# Side-chain swaps in an antibody Fv against Giardia U2 small nuclear ribonucleoprotein B

The target is U2 small nuclear ribonucleoprotein B from Giardia intestinalis.

Target sequence: MNMLERNGTILFSEIDDRLTSQQIREALFVACSSFGPVLRVSSNRKALRGKAFVVFLCFPDAVACAARLHGTSFLSASLNAQIV

Starting Fv, numbered sequentially along each chain: VH: EVKLHQSGAELVNPGASVKISCKAPGYTFSNHLMEWVKQRPGHGLEWIGEISSEFPYINYNEKFKDKATFTADTSSNTAYMQLSSLTSDDSAVYYCAKSYFKYWGQGTTVTVSS VL: DIELTQSPSSMYASLGERVTITCKASQDHTIFRNWFQQKPGKSPKTLIYHGDKLKDGVPSRFSGSGSGQDYSLIISSLEFEDMGIYYCLQWDPGSSTFGGGTKLELK

Co-folded model of the target and the binder:
Amino acid sequence: MNMLERNGTILFSEIDDRLTSQQIREALFVACSSFGPVLRVSSNRKALRGKAFVVFLCFPDAVACAARLHGTSFLSASLNAQIV
Amino acid sequence: EVKLHQSGAELVNPGASVKISCKAPGYTFSNHLMEWVKQRPGHGLEWIGEISSEFPYINYNEKFKDKATFTADTSSNTAYMQLSSLTSDDSAVYYCAKSYFKYWGQGTTVTVSS
Amino acid sequence: DIELTQSPSSMYASLGERVTITCKASQDHTIFRNWFQQKPGKSPKTLIYHGDKLKDGVPSRFSGSGSGQDYSLIISSLEFEDMGIYYCLQWDPGSSTFGGGTKLELK
Repeated sequence: MNMLERNGTILFSEIDDRLTSQQIREALFVACSSFGPVLRVSSNRKALRGKAFVVFLCFPDAVACAARLHGTSFLSASLNAQIV
Repeated sequence: EVKLHQSGAELVNPGASVKISCKAPGYTFSNHLMEWVKQRPGHGLEWIGEISSEFPYINYNEKFKDKATFTADTSSNTAYMQLSSLTSDDSAVYYCAKSYFKYWGQGTTVTVSS
Repeated sequence: DIELTQSPSSMYASLGERVTITCKASQDHTIFRNWFQQKPGKSPKTLIYHGDKLKDGVPSRFSGSGSGQDYSLIISSLEFEDMGIYYCLQWDPGSSTFGGGTKLELK
């Protein structure tokens, strides 16, 4: 039907610097998958230090995930989430 | 200490609607979800749902999705919950809460008369 | 839906006693655990938020502990002002769930 359904991308920032990229990706994948299908989780200690991207299949799921996780202590002292 | 201020007590007829307000400081209103909670006399706390002022996001507890409607007005830093088709089971104290239940409003008593 | 079983539903305890209130979740999916105290006619008062953070102004005799599906609120030495009803909350990615409450009364 609508195979061009808009993806949703979240930029998470303020992530704890002590976590490895693998720890960040695994934790974000598990938590974010509760909101809907996740296509990709990207993190990089160089270009994305303290940051990560999560791409959802469906935009509304990204919005729900960002809203529920923003400002929490998940992976952070105060996790920042924004829709990009 | 963050202060959440709710609208006053309501005495309403069965079948009517009521709208409860919850005002928060601007920095608090903009950054976190507004939570809504029901407490009937002698009963525990029930989560009704939440609304974001920052994201286009509303989430209702399935039990309340046909009862409660959330709106928000960012210009006045105020969230609203409307309860529709009131019955005696809706007589309760209703609370708002912010910052993942760190801060609570003072409560709004709704009494549905016959 | 996640079920949250709070126990006991009521209890009597003496001044100075160590009190433990427990919540058991049906699933280990929680991100946060919160604890609240409610006095008659008052709003709930937050004791513990974001899992383990003691809210400013809450006495240090209150603490949270536990992991996975089981967690507890501990009052290390009961004071007269600690009487009231206690609730736990489980905060999950998709929902929030309150425990049934524990009424704490003095012997």

Nothing here is measured: every structure and every effect on binding is a model's prediction.

## Candidate 1: VH His32Tyr

VH His32, in CDR-H1, rests against target Gly71. Swapping it for tyrosine leaves predicted binding essentially unchanged. The larger ring only grazes Gly71, and VH Tyr100 loses its hydrogen bond to the target's Arg68 backbone. Neither contact seems decisive, and the starting Fv remains the working design.

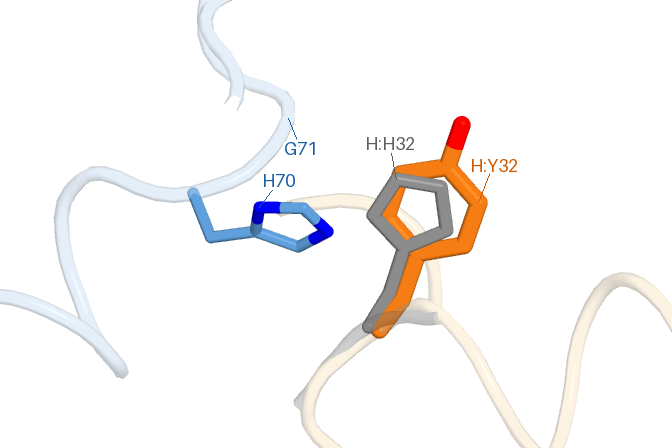
VH His32Tyr beside target His70 and Gly71, with the old side chain gray, the new one orange and target residues blue. Throughout, dashed lines are the polar contacts of just the one model drawn; the text counts only contacts that most of the models share.

## Candidate 2: VH Phe55Ser + VH Tyr100Arg + VL Ser95Gly

VH Phe55 (CDR-H2) covers target Ala66, Ala67, His70 and Ile83. VH Tyr100 (CDR-H3) touches target Thr72 and hydrogen-bonds to the backbone at Arg68 and His70, while the backbone of VL Ser95 (CDR-L3) bonds to target Arg68.

Our model estimates that these swaps sharply diminish binding, and it finds no reliable pose. Stripping a ring from a largely nonpolar patch is a plausible cause, though the swaps cannot be judged separately.

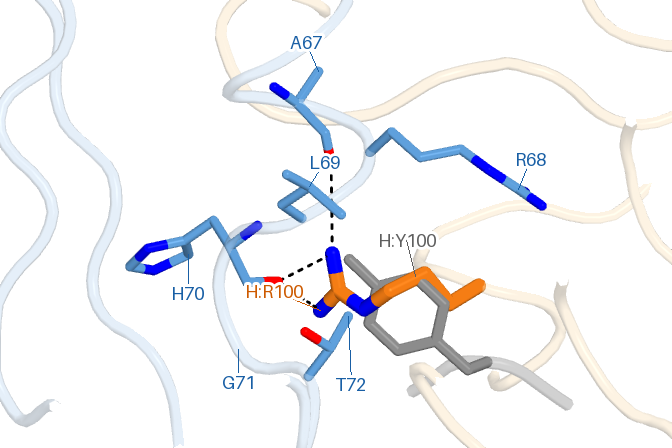
VH Tyr100Arg beside the target stretch from Ala67 to Thr72.

## Candidate 3: VH Phe55Thr + VL Ile31Leu + VL Pro93Arg

Alongside VH Phe55, this candidate changes VL Ile31 (CDR-L1), which touches target Phe74, and VL Pro93 (CDR-L3), which lies against target Ser34 and Phe35 and bonds to Arg68 through its backbone.

Predicted binding strength seems far lower than for the working design, and the docking is uncertain. Threonine offers little nonpolar surface, while replacing proline may loosen the loop and put a positive charge near target Arg68. Either could contribute.

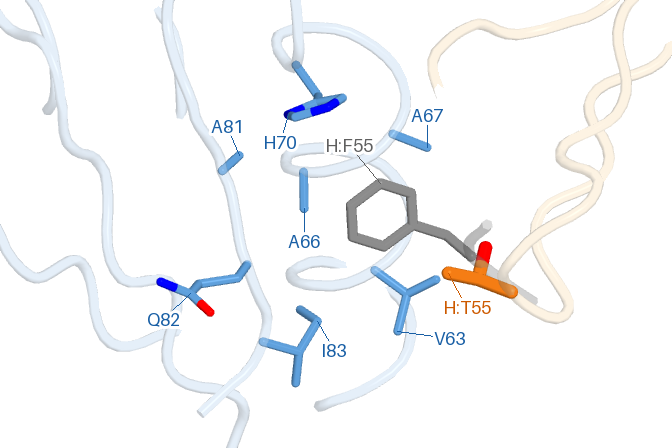
VH Phe55Thr overlaid on the earlier pose, near target Ala66, Ala67, His70 and Ile83.

## Candidate 4: VL Gly94Tyr

VL Gly94, in CDR-L3, has no side chain and only brushes target Arg68. In the model, the Gly94Tyr variant engages the target more strongly than the working design does.

The tyrosine lies against target Phe35 and Ala64 and hydrogen-bonds to Asp61 and the Phe35 backbone. VH Phe55 also reaches target Ala81. Tyrosine probably suits this site because its ring fills unused nonpolar space while its hydroxyl finds polar partners. This becomes the working design.

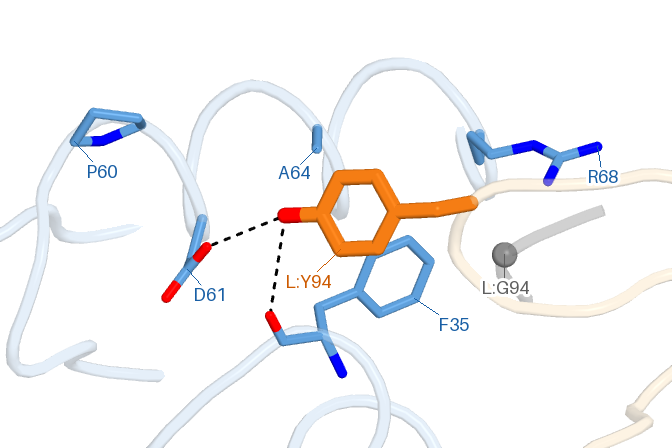
VL Gly94Tyr among target Phe35, Pro60, Asp61, Ala64 and Arg68.

## Candidate 5: VH Glu50Gln

VH Glu50, in CDR-H2, sits against target Arg68 and forms a salt bridge with it. Glu50Gln greatly weakens predicted binding, leaving no dependable pose. Glutamine keeps nearly the same shape but drops the charge, which suggests that an arginine so enclosed by the binder needs a negative partner. Glu50 stays.

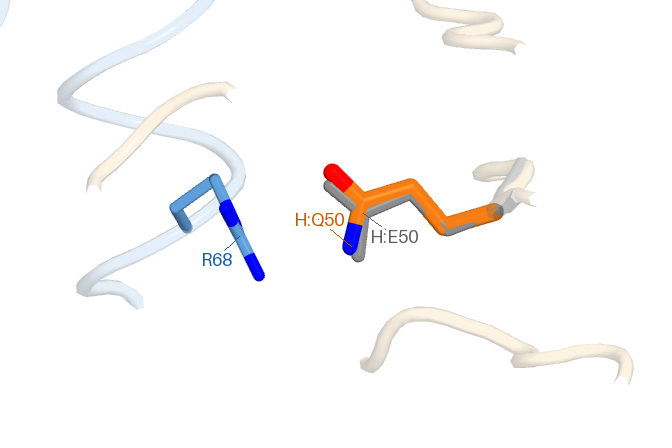
VH Glu50Gln overlaid on the earlier pose, beside target Arg68.

## Candidate 6: VL Phe32Tyr + VL Trp91Arg + VL Tyr94Ser

VL Phe32 (CDR-L1) touches target Thr72, VL Trp91 (CDR-L3) lies against target Phe35 and Arg68, and VL Tyr94 spans target Phe35, Asp61 and Ala64. Our model estimates that swapping all three severely diminishes binding, and it cannot place the Fv with confidence. CDR-L3 loses aromatic rings and gains a positive charge beside target Arg68, both likely liabilities, though their shares are unknown.

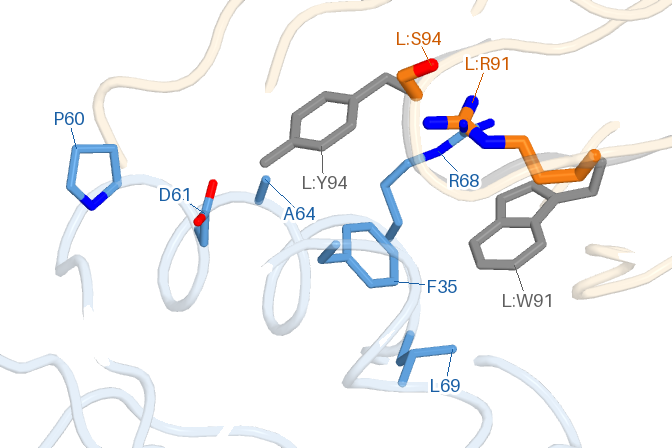
VL Tyr94Ser and VL Trp91Arg overlaid on the earlier pose, near target Phe35, Asp61, Ala64 and Arg68.

## Candidate 7: VL Trp91Tyr

Here VL Trp91, the neighbor of target Phe35 and Arg68, changes alone to another aromatic residue. Predicted binding strength seems much lower than for the working design, and no convincing pose emerges. Aromatic character alone is apparently insufficient: the broad indole may be needed to cover this surface or to brace CDR-L3.

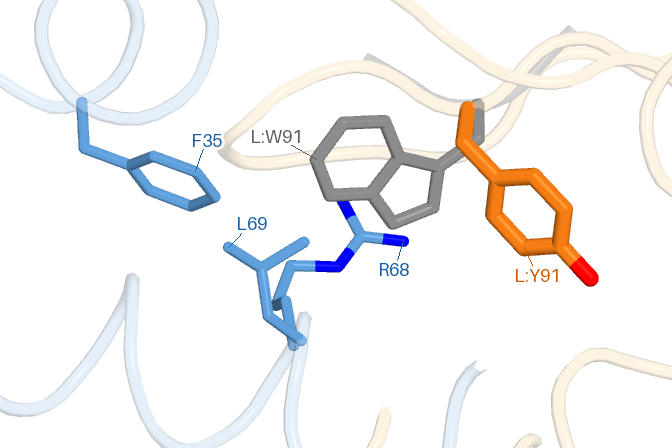
VL Trp91Tyr overlaid on the earlier pose, near target Phe35, Arg68 and Leu69.

## Candidate 8: VH Phe55Trp

VH Phe55 now contacts target Ala66, Ala67, His70, Ala81 and Ile83, where a helix meets a strand. The Phe55Trp variant is predicted to engage the target less strongly than the working design does.

Tryptophan keeps the patch except for Ala81. Elsewhere, VH His32 leaves target Gly71 and VL His50 loses a hydrogen bond to target Ser73. The bulkier ring may nudge the Fv out of position, so phenylalanine stays.

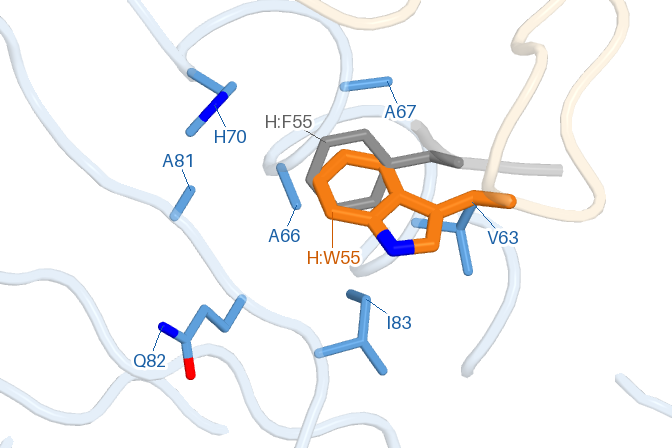
VH Phe55Trp near target Ala66, Ala67, His70, Ala81 and Ile83.

## Candidate 9: VH Glu50Leu + VL Ile31Pro + VL Phe32Leu

VH Glu50 pairs with target Arg68, VL Ile31 touches target Ala31 and Phe74, and VL Phe32 touches target Thr72. Together the swaps markedly weaken predicted binding.

The Fv adopts a different pose, with VL Pro31 on target Ser33, VL Leu32 on target Ser33 and Pro37, and VH Leu50 making no lasting contact. Losing the salt bridge could be enough, as Glu50Gln suggests, though proline may also distort CDR-L1.

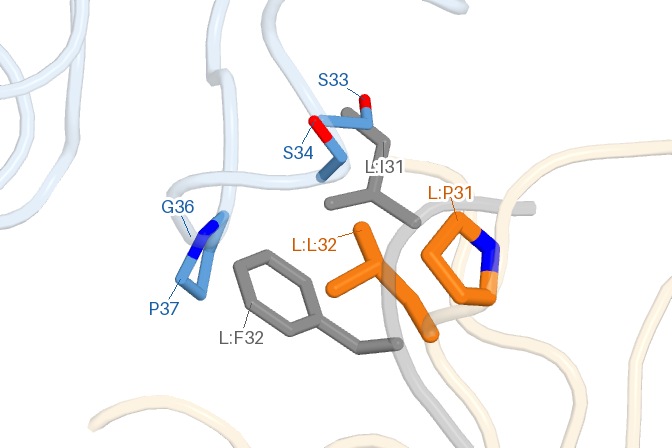
VL Phe32Leu and VL Ile31Pro near target Ser33 and Pro37, with the earlier binder overlaid on the candidate's pose.

## Candidate 10: VH Leu33Val

VH Leu33, in CDR-H1, lies against target Ala67 and Arg68. Our model estimates that Leu33Val diminishes binding. Valine still touches Ala67 but no longer reaches Arg68, so this position seems to need leucine's length as well as its nonpolar character. Leu33 is kept.

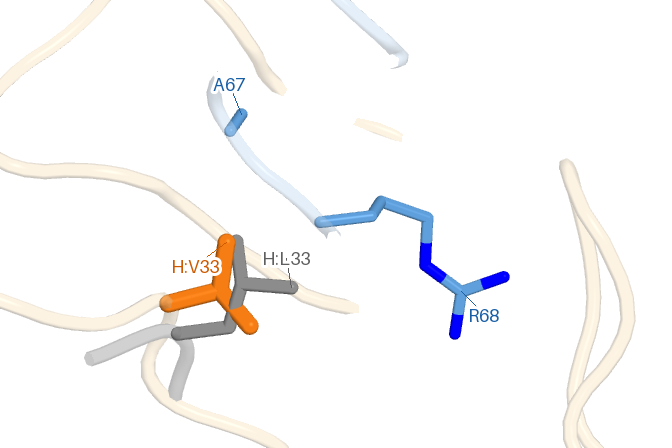
VH Leu33Val beside target Ala67 and Arg68.

## Candidate 11: VH Glu54Lys

VH Glu54, in CDR-H2, only skims target His70. Predicted binding strength for the Glu54Lys variant seems higher than for the working design.

Lysine settles against His70, while VH His32 gives up target Gly71. No salt bridge appears, so the gain may come from the long, flexible side chain lying along the histidine ring. Lys54 joins VL Tyr94 in the working design.

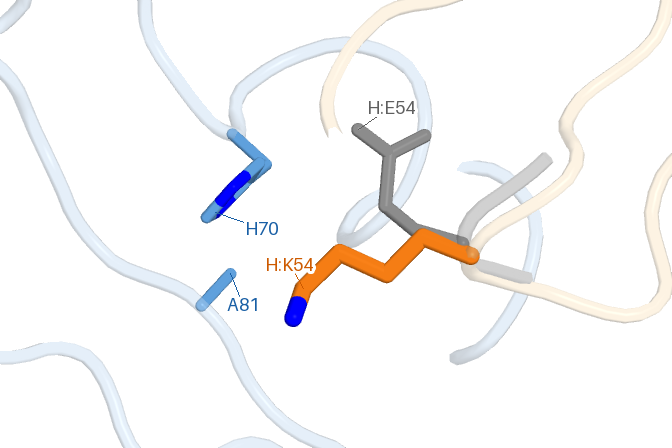
VH Glu54Lys near target His70 and Ala81.

## Candidate 12: VH Pro56Asn + VH Tyr100Ile + VL Phe32Tyr

VH Pro56 (CDR-H2) touches target Val63. VH Tyr100 now contacts target Arg68 and Thr72 and hydrogen-bonds to the backbone at Ala67, Arg68 and His70. VL Phe32 lies on target Thr72 and Phe74. This variant is predicted to engage the target about as strongly as the working design does.

VH Asn56 makes no stable contact, VH Ile100 keeps only Thr72, and VH Tyr57 loses Arg68. In return, VL Tyr32 adds hydrogen bonds to the target backbone at Ser73 and Phe74, the VH Asn31 backbone bonds to target His70, and VL Ile31 meets target Leu69. Gains and losses appear to cancel, and the swaps are not adopted.

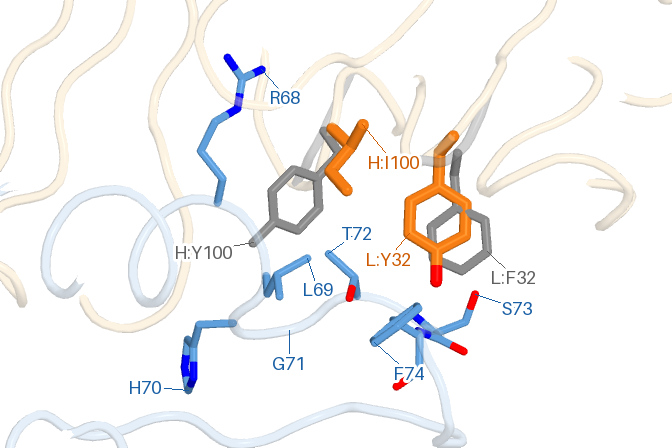
VH Tyr100Ile and VL Phe32Tyr along the target stretch from Arg68 to Phe74.

## Candidate 13: VH Leu33Thr + VH Phe55Leu + VH Tyr100Leu

These VH residues face the target's Ala66 to Thr72 stretch, with Phe55 extending to Ala81 and Ile83. The swaps weaken predicted binding by a wide margin.

VH Thr33 retains only target Ala67, VH Leu55 only Ala66 and Ala67, and VH Leu100 only Thr72. VH Lys54 also leaves target His70. Since the previous candidate tolerates a similar loss at VH 100, the shrinking at VH 33 and 55 is the likelier cause.

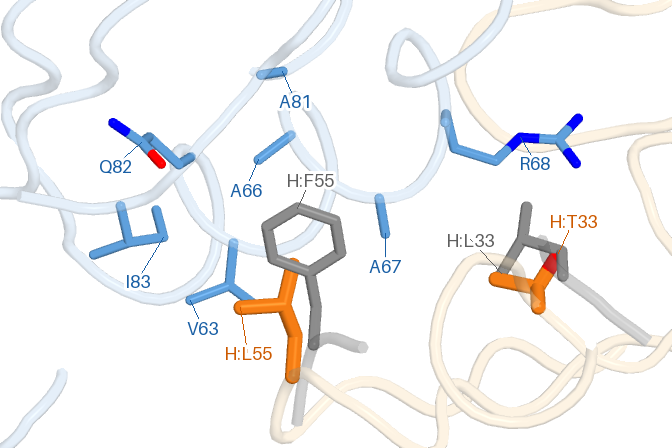
VH Phe55Leu and VH Leu33Thr near target Ala66, Ala67, Arg68 and Ile83.

## Candidate 14: VH Lys54Arg

VH Lys54 rests on target His70, and arginine preserves its charge. Our model estimates that the swap drastically diminishes binding, with no trustworthy pose. The contacts do not explain so large a drop, but positive charge alone evidently does not account for lysine's advantage. Lys54 stays.

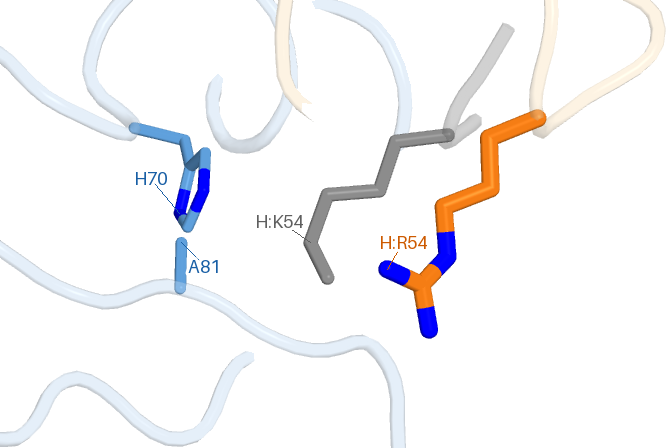
VH Lys54Arg overlaid on the earlier pose, near target His70 and Ala81.

## Candidate 15: VL Lys53Gln

VL Lys53, in CDR-L2, touches target Ser73. Predicted binding strength for the Lys53Gln variant seems roughly level with the working design. Glutamine holds no persistent contact, and VH Tyr100 loses its hold on target Ala67 and Arg68. These contacts appear dispensable, but without a gain the swap is set aside.

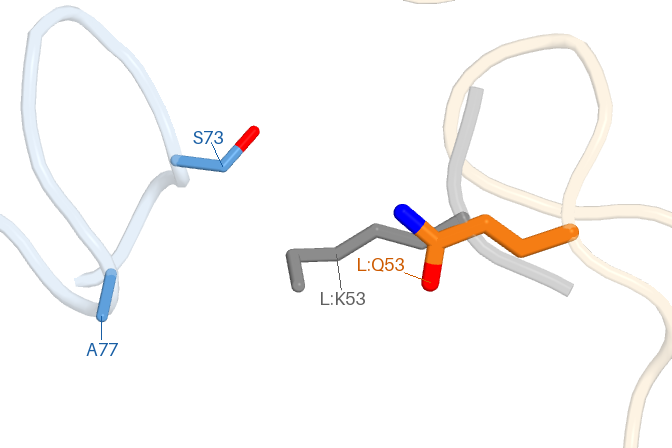
VL Lys53Gln near target Ser73 and Ala77.

## Candidate 16: VH Leu33Phe + VL Phe32Tyr + VL Tyr94Val

VH Leu33 contacts target Ala67 and Arg68, VL Phe32 contacts target Thr72 and Phe74, and VL Tyr94 contacts target Phe35, Asp61 and Ala64. The variant is predicted to engage the target far less strongly than the working design does, and its placement is unresolved.

Valine cannot supply tyrosine's side-chain hydrogen bonds, and phenylalanine may crowd the target helix. Phe32Tyr, tolerated in candidate 12, is a less likely culprit.

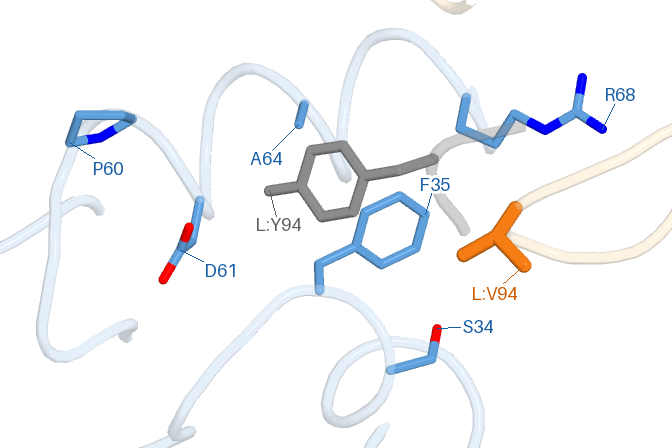
VL Tyr94Val near target Phe35, Asp61, Ala64 and Arg68.

## Candidate 17: VH Ser99Gln + VL His29Asn + VL Ile31Leu

VH Ser99 (CDR-H3), VL His29 and VL Ile31 (both CDR-L1) make no consistent target contact in the working design. Swapping them together strengthens predicted binding.

VL Leu31 now touches target Ala31, while VH Gln99 and VL Asn29 remain uninvolved. Leucine's branching may fit this nonpolar spot better, but indirect effects on the loops are also possible. Ile31Leu appears with different partners in the poorly faring candidate 3, and is never tested alone. All three swaps enter the working design.

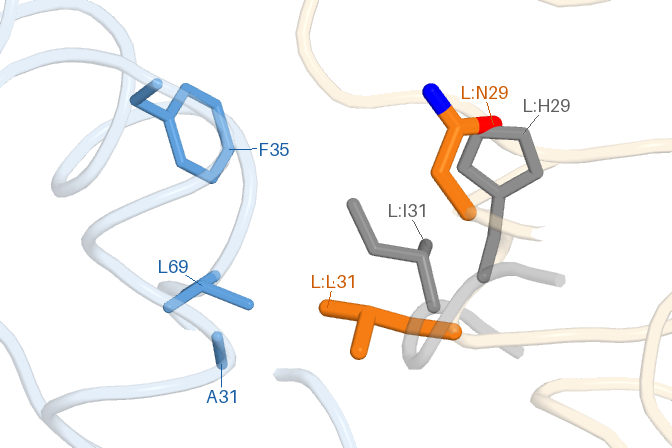
VL Ile31Leu and VL His29Asn near target Ala31, Phe35 and Leu69.

## Candidate 18: VL Asp92Gly

VL Asp92, in CDR-L3, hydrogen-bonds to target Arg68 through its backbone. Our model estimates that Asp92Gly makes no real difference to binding. Glycine keeps that bond, which needs no side chain, although VL Tyr94 loses its bond to the target's Phe35 backbone. The working design retains Asp92.

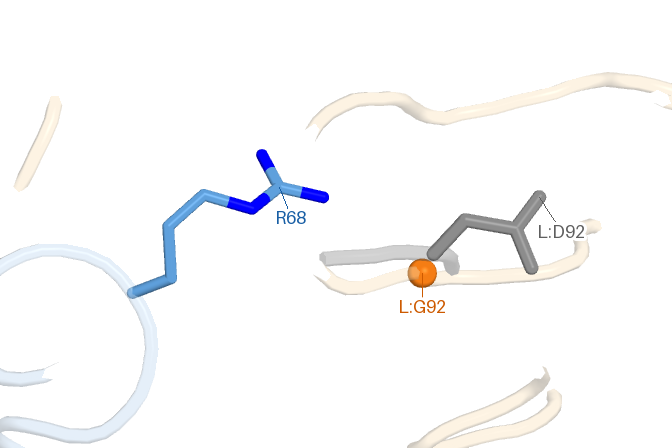
VL Asp92Gly beside target Arg68.

## The best design

Candidate 17 is the best overall, carrying VH Glu54Lys + VH Ser99Gln + VL His29Asn + VL Ile31Leu + VL Gly94Tyr. Its predicted binding is far better than that of the starting Fv, and its interface is modelled with confidence.

Final sequence: VH: EVKLHQSGAELVNPGASVKISCKAPGYTFSNHLMEWVKQRPGHGLEWIGEISSKFPYINYNEKFKDKATFTADTSSNTAYMQLSSLTSDDSAVYYCAKQYFKYWGQGTTVTVSS VL: DIELTQSPSSMYASLGERVTITCKASQDNTLFRNWFQQKPGKSPKTLIYHGDKLKDGVPSRFSGSGSGQDYSLIISSLEFEDMGIYYCLQWDPYSSTFGGGTKLELK

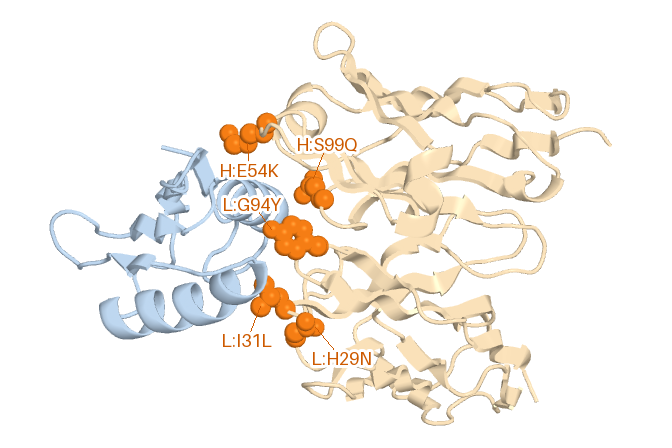
The final complex, with the target pale blue, the binder pale orange and side chains that differ from the start as orange spheres.

## What this target wants from a binder

The predictions favor an interface built around target Arg68. VH Glu50 supplies a negative charge, the backbone of VL 92, 93 and 95 supplies hydrogen bonds, and VH Leu33, VH Tyr57 and VL Trp91 enclose the side chain.

On either side, they favor closely sized side chains: phenylalanine at VH 55 for the patch from target Ala66 to Ile83, lysine at VH 54 against target His70, and tyrosine at VL 94 to cover target Phe35 and Ala64 while bonding to Asp61. Leucine at VL 31 may help too. VH 32, VL 53 and VL 92 look more forgiving, as do VH 56, VH 100 and VL 32 when changed together as in candidate 12.

The predictions argue against neutralizing VH Glu50, shortening VH Leu33, enlarging VH Phe55, or trimming the rings at VH 55, VL 91 and VL 94. They also warn against trusting chemical resemblance, since VH Glu50Gln, VL Trp91Tyr and VH Lys54Arg each cause a large modelled loss on their own.